Shaping a minibinder against a putative gamma-glutamylcyclotransferase

A phenylalanine on a surface loop marked the binding site on the target, a putative gamma-glutamylcyclotransferase from Aestuariicella. Around it lay other nonpolar side chains and several acidic ones, and beyond them a helix ran into the tail of the chain. The starting binder was a helical protein of 69 residues. All structures and binding outcomes described here were computed from models of the two proteins together, and none was measured.

Target sequence, possibly one domain of the full protein: MAMNLFAYGLLQHADVLQQLIGEPLNGEVATLPGYTRRQLLLSGFKPCAMAVPEDGHSLSGVLFRDVSPSALAAMDAFEMLDEQIYRRETVSVSTAAGENVACEVYLQGAALTDDNLGDPWCETSFMEEYYQHYVEVMVPEFLAARQIGRPQE

Starting binder sequence: SILEKLKKMKETEKKRLLKIYLKSKEKAEKALEEAFAKHGVTKEEYDYLYKKYIERYGYYGLKALLDSI

Folding the sequences together gives this model.
Amino acid sequence: MAMNLFAYGLLQHADVLQQLIGEPLNGEVATLPGYTRRQLLLSGFKPCAMAVPEDGHSLSGVLFRDVSPSALAAMDAFEMLDEQIYRRETVSVSTAAGENVACEVYLQGAALTDDNLGDPWCETSFMEEYYQHYVEVMVPEFLAARQIGRPQE
Amino acid sequence: SILEKLKKMKETEKKRLLKIYLKSKEKAEKALEEAFAKHGVTKEEYDYLYKKYIERYGYYGLKALLDSI
Repeated sequence: MAMNLFAYGLLQHADVLQQLIGEPLNGEVATLPGYTRRQLLLSGFKPCAMAVPEDGHSLSGVLFRDVSPSALAAMDAFEMLDEQIYRRETVSVSTAAGENVACEVYLQGAALTDDNLGDPWCETSFMEEYYQHYVEVMVPEFLAARQIGRPQE
Repeated sequence: SILEKLKKMKETEKKRLLKIYLKSKEKAEKALEEAFAKHGVTKEEYDYLYKKYIERYGYYGLKALLDSI
């Protein structure tokens, strides 16, 4: 069934979502209390965001409602759930109107350690230094790799 | 065929190679070539697979290759 999703990293952005799921999503600003963002550091990847618990902080992002099962499957693959880099969990976020909404969020998966977490997240630096590389290179490479054929028998 | 040589590769070995890559691309490339050689993949066959999958697509290519086996 469709589920609500709170995005705080690459999945917030229409350019990324249009490529990954091929359909528009309407989002609204929402806040997840008790979290902040750190850099996720993986060999072969540019830094991207990882939510980590931190009392007294809150994390701004985008709430997407009624995300289809096929869209969630594509997002799960992109977030490398099989590799346990991210995991999905149900949380409650607050909208600007004050509504509390149960939704899915991608959190730190079991494969990661503190060595995979870098500096506190700086949105301005990410958007200047890495975002276009994700949009123009890494997301297309992800999609293309999923389509390549098997080795010859 | 290359695929037939690699049929015996265990899922745990595939997962190990993917984990190594996320820590160090260079170590993963070495470990992958060694693992494929253990299964009888020649240097020429390895270079073909590397160029087709990993050189072009990085991690995503390695995962696609290993999932196809």

Each mutant was made from the incumbent, the best binder up to that point, and compared with it. A mutant's substitutions were carried forward only if it became the new incumbent.

The first mutant, L22D, was predicted to bind much more weakly. In the binder's second helix, L22 had rested against target L42, F45 and I85, while its backbone formed a hydrogen bond with that of target S43. With aspartate there, the model found no reliable placement for the binder. A carboxylate pays heavily for leaving water, and these nonpolar neighbors probably offered nothing in return.

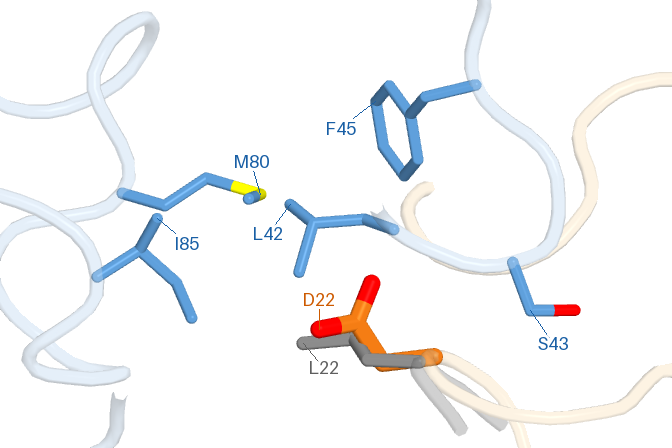
L22D, laid onto the incumbent's pose near target L42, S43, F45, M80 and I85, with the old side chain in gray, the new one in orange and target residues in blue. Dashes in these pictures mark polar contacts in a single prediction; the text follows the consensus of the predictions, so the two can differ.

K25R+L65A was predicted to impair binding severely. Binder K25, in the third helix, had made a backbone hydrogen bond to target S43, and arginine kept it. L65, in the fifth helix, had only grazed target P151, and alanine lost that contact. So small a change at the interface did not explain the result. Removing the leucine may have loosened the binder's own packing, but neither substitution could be singled out.

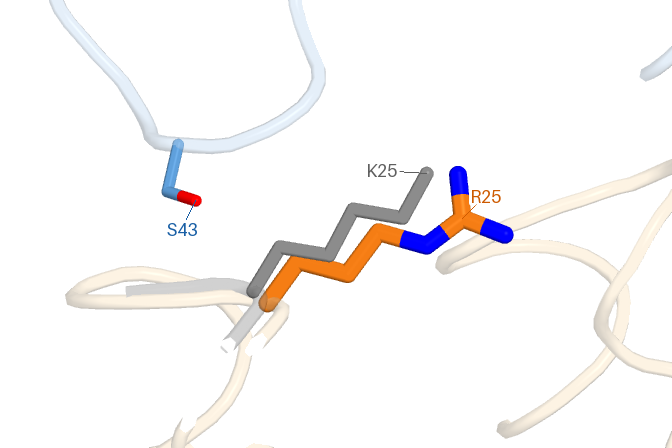
K25R beside target S43.

With A64V, the binder was predicted to bind more tightly. In its fifth helix, A64 had touched target I148, whereas valine settled against target A145. Elsewhere, binder L3 reached target P151, and binder K52 came to lie against target I148 and form a hydrogen bond with the backbone of target R150. Binder S68 no longer rested against R150. The slightly larger nonpolar side chain probably filled space beside the target helix and adjusted the fit along the tail. This mutant became the incumbent.

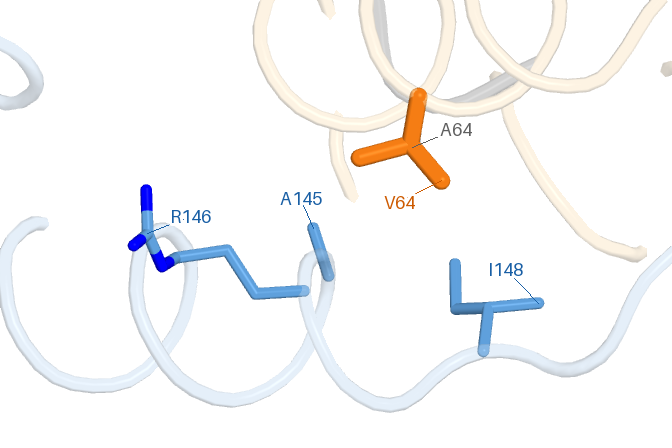
A64V with target A145, R146 and I148.

H39Y was predicted to be very harmful. H39, in the binder's third helix, had no lasting contact with the target, yet the tyrosine mutant could not be placed with confidence. The contacts offered no explanation, although a larger ring might have disturbed the arrangement of the binder's own helices.

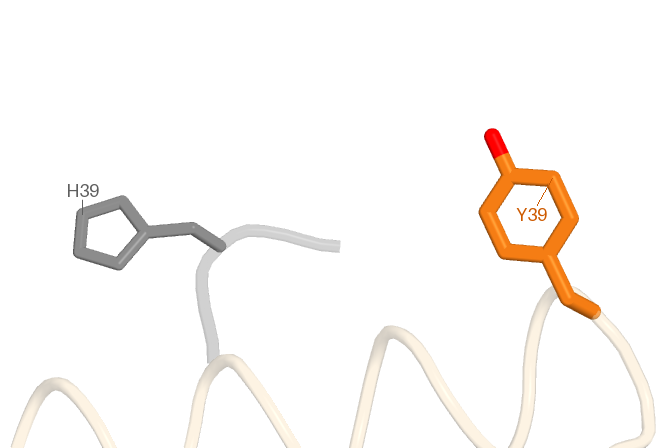
H39Y, laid onto the incumbent's pose, with no target residue close enough to be drawn.

The mutant L3N was predicted to bind more weakly. From the binder's first helix, L3 had leaned on target P151 and E153, while asparagine merely brushed target R150, P151 and Q152. A proline ring presents a nonpolar face, which a leucine probably covered better than a small polar amide could.

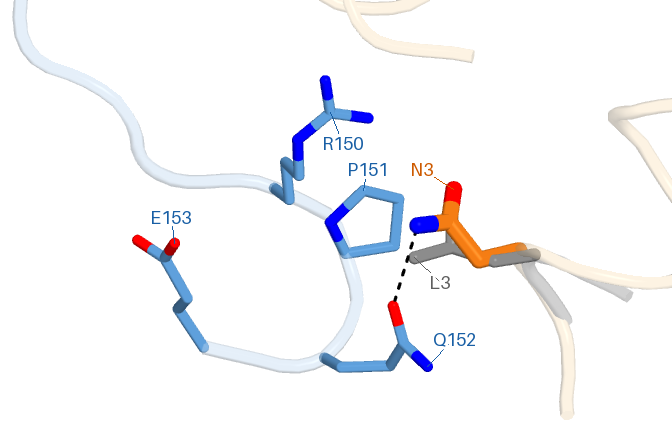
L3N beside target R150, P151, Q152 and E153.

Together, I2N+K52H were predicted to impair binding. Binder I2 had only a glancing contact with target Q152, and asparagine made no lasting one. K52, in the fourth helix, had lain along target I148 and bonded to the backbone of target R150, and histidine did neither. Binder V64 picked up I148, but binder L3 lost target E153, binder L49 lost target P151, and binder Y53 lost its hydrogen bond to target G149. Lysine's long chain can cover a nonpolar neighbor while its tip reaches a carbonyl, so its removal plausibly loosened the hold on the tail, though I2N may have shared the cost.

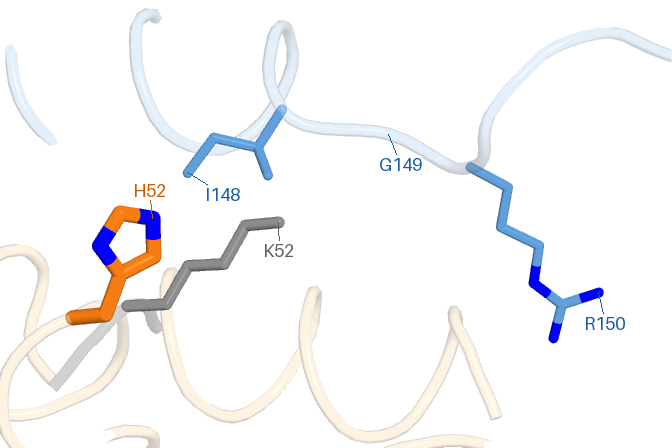
K52H near target I148, G149 and R150.

Y60R was predicted to be harmful. Y60, in the binder's fifth helix, had nestled among target F45, E141 and F142. Arginine still touched F142, and it added target M80 and hydrogen bonds to the backbone of target A77 and F78, but it left F45 and E141. Binder L22 also lost target I85, and the salt bridge between binder K63 and target D82 disappeared. The new polar bonds apparently did not repay the loss of an aromatic ring between phenylalanines.

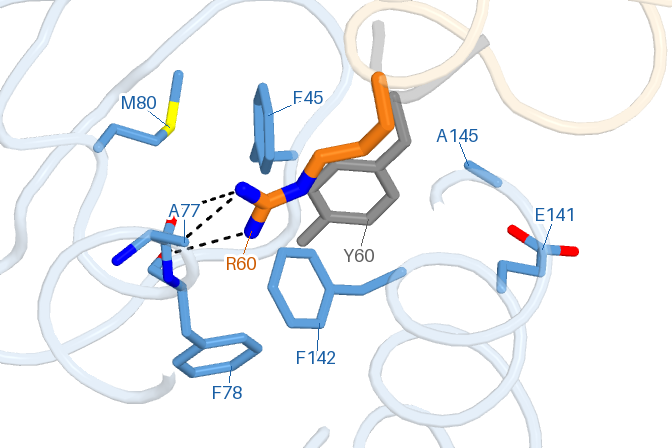
Y60R among target F45, A77, F78, M80, E141 and F142.

Y59K was predicted to weaken binding greatly. The neighboring binder tyrosine, Y59, had made nonpolar contact with target F45, M80 and E83 and a hydrogen bond with E83. The lysine mutant had no dependable modeled position on the target. Lysine could in principle have paired with the glutamate, but it lacked the broad ring that had covered the phenylalanine and methionine. Complementary charge alone was evidently not enough here.

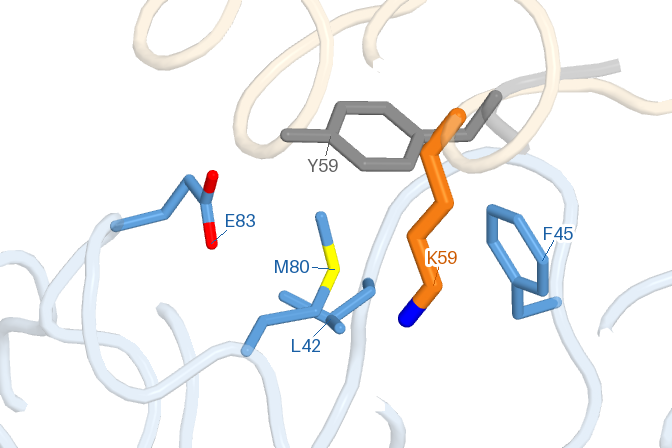
Y59K near target L42, F45, M80 and E83.

Y53L was predicted to bind more weakly. In the binder's fourth helix, Y53 had spanned target I148 and P151 and formed a hydrogen bond with the backbone of target G149. Leucine only skimmed I148. Binder V64 gained a contact with I148, but binder S1 and L3 lost their hold on the end of the target's tail. Leucine preserved nonpolar character, so the loss probably reflected its shorter reach and missing hydroxyl.

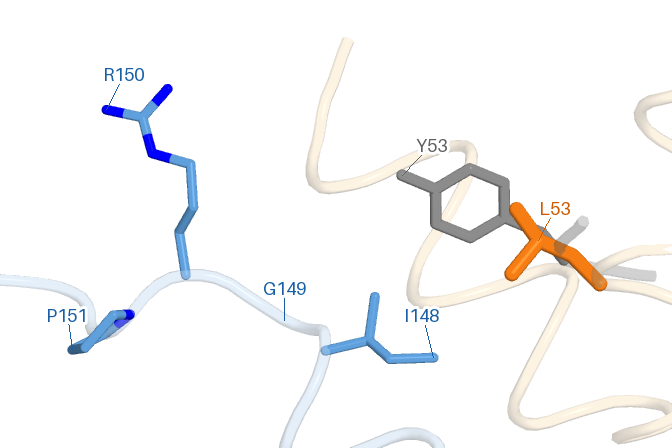
Y53L with target I148, G149, R150 and P151.

The substitution K23R was predicted to be harmless, leaving binding about the same. At this position in the binder's second helix, lysine and arginine alike just grazed target S43. Exchanging one long, positive side chain for another at the rim of the interface changed little, and the incumbent kept its lysine.

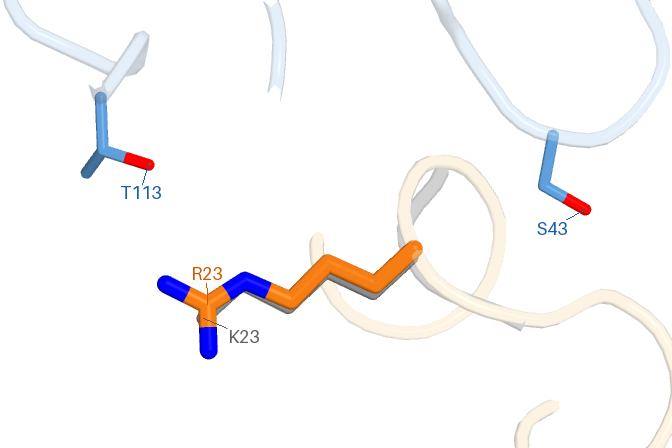
K23R near target S43 and T113.

R56Q+Y60L was predicted to bind far more weakly. Binder position 56, in the fourth helix, touched target E141 only lightly with either side chain. Leucine at binder position 60 kept target F142 but gave up F45 and E141, and binder K63 again lost its salt bridge to target D82. Both replacements of Y60 had thus lost F45, which suggested that the site favored a large aromatic ring. Removing a positive charge near E141 may also have contributed, however.

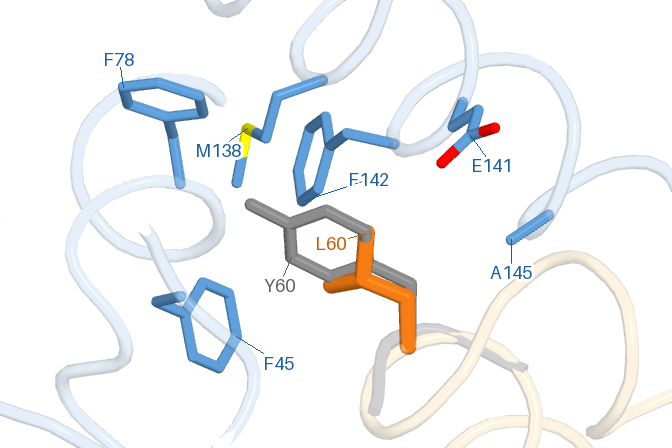
Y60L among target F45, F78, M138, E141 and F142.

K19I was predicted to improve binding. K19, in the binder's second helix, had made no persistent contact with the target, whereas isoleucine fitted against target E83 and A111. Binder L18 also reached E83, and binder K23 formed a hydrogen bond with the backbone of A111. These gains came as binder L3 lost target E153 and binder Y21 lost its backbone bond to target S43. A glutamate has nonpolar carbons beneath its charge, and the compact isoleucine probably covered them better than a mobile lysine did. The mutant, carrying A64V+K19I, became the incumbent.

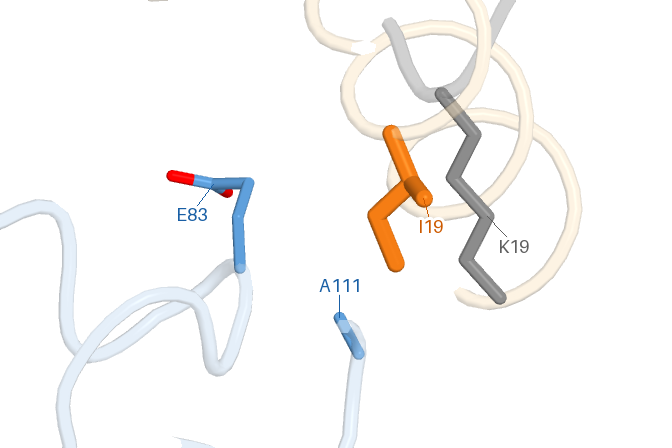
K19I with target E83 and A111.

Next, K25Q was predicted to impair binding. Glutamine preserved the backbone hydrogen bond from binder position 25 to target S43, and the only other change was that binder D67 no longer lay close to the like charge of target D82. Neither observation accounted for the loss. Both mutants altered at position 25 had kept the backbone bond and still fared worse, so that bond alone did not show the side chain to be dispensable.

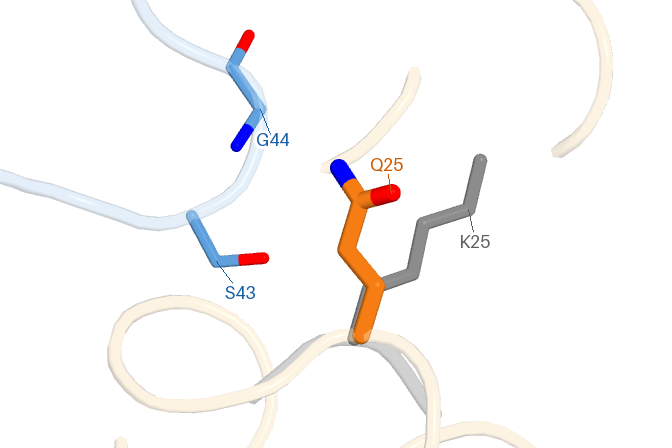
K25Q beside target S43 and G44.

The pair I2V+S24N was predicted to be helpful. At binder position 2, a faint contact with target E153 shifted to equally faint ones with target P151 and Q152. Position 24, in a binder loop, grazed target S43 both before and after. The clearer gains lay elsewhere: binder K15 came against target Q84 and formed a hydrogen bond with it, and binder K63 drew closer to target D82. The substitutions may have subtly reseated the binder, but neither could be credited alone. Both passed into the new incumbent.

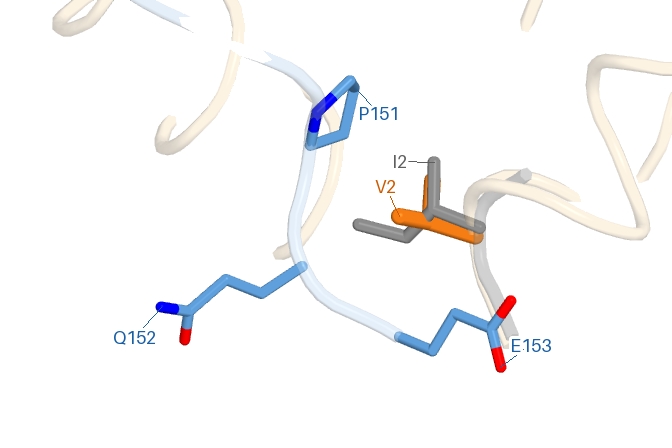
I2V near target P151, Q152 and E153.

E4D was predicted to be harmless, with no clear change in binding. Neither acidic side chain at this position in the binder's first helix engaged the target steadily. Binder L65 lost its contact with target P151, apparently at little cost. The incumbent stayed as it was.

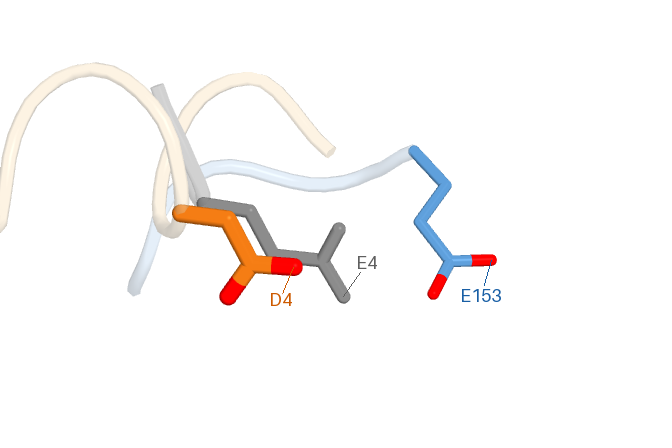
E4D near target E153.

The L18W mutant was predicted to bind much more weakly. Tryptophan touched target E83, as leucine had from the binder's second helix. However, binder I19 lost E83, and binder K15 lost both its close contact and its hydrogen bond with target Q84. The bulky indole probably kept its own contact at the expense of its neighbors, holding this stretch of helix away from the target.

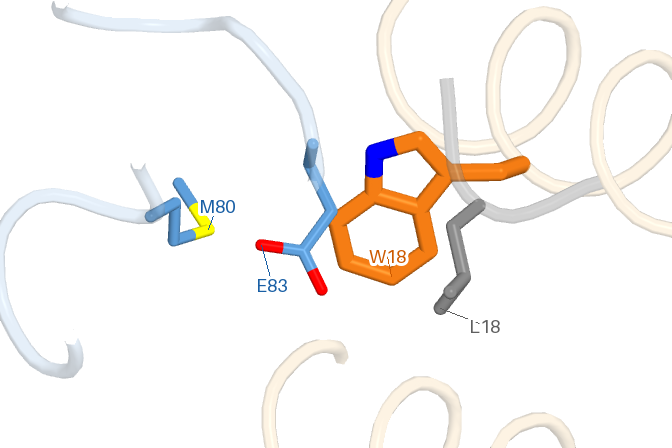
L18W beside target M80 and E83.

Y59A+S68R was predicted to be strongly harmful. Alanine at binder position 59 still touched target F45 but lost M80, E83 and the hydrogen bond. Near the binder's C-terminus, S68 had made a backbone hydrogen bond to target R150, whereas arginine only brushed target I148 and G149. Binder Y60 gained target M80 and a bond to the backbone of target F78, while binder I19, L49 and K52 lost target E83, P151 and I148, respectively. The result agreed with Y59K in pointing to the value of the tyrosine, although an added positive charge near R150 may also have hurt.

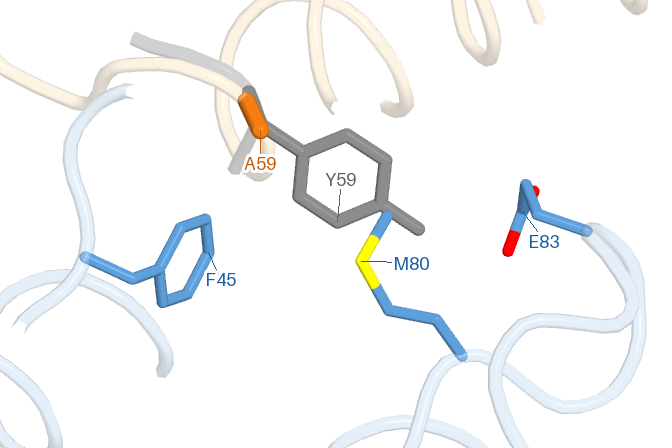
Y59A with target F45, M80 and E83.

The best design overall carried I2V+K19I+S24N+A64V. It was predicted to bind far more tightly than the starting binder, and its interface was modeled with confidence.

Final binder sequence: SVLEKLKKMKETEKKRLLIIYLKNKEKAEKALEEAFAKHGVTKEEYDYLYKKYIERYGYYGLKVLLDSI

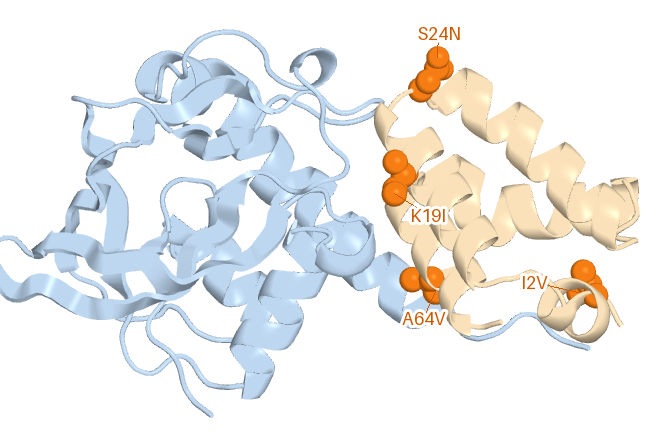
The whole final complex, with the target in pale blue, the binder in pale orange and the side chains that differ from the start as orange spheres.

The predictions favored a binder that surrounded target F45 with nonpolar and aromatic side chains. Binder L22 covered the patch of target L42, F45, M80 and I85, binder Y59 joined ring contact with a hydrogen bond to target E83, and binder Y60 reached from F45 to target M138 and F142. Around target E83, medium-sized aliphatic side chains were favored at binder positions 18 and 19, with binder K63 pairing with the acids and binder K15 bonding to target Q84.

Along the target's last helix and tail, the models favored valine at binder position 64 against target A145, leucine at position 3, and tyrosine at position 53 to cover target I148 and P151 while bonding to the backbone. Binder K52 probably helped there as well, and binder Y57 lay along the helix but was never varied. The changes to avoid were charged side chains around target F45, smaller replacements for the interface tyrosines and extra bulk at binder position 18. Conservative exchanges at binder positions 4 and 23 were tolerated, but the predictions favored keeping binder K25 and H39, whose value their contacts did not reveal.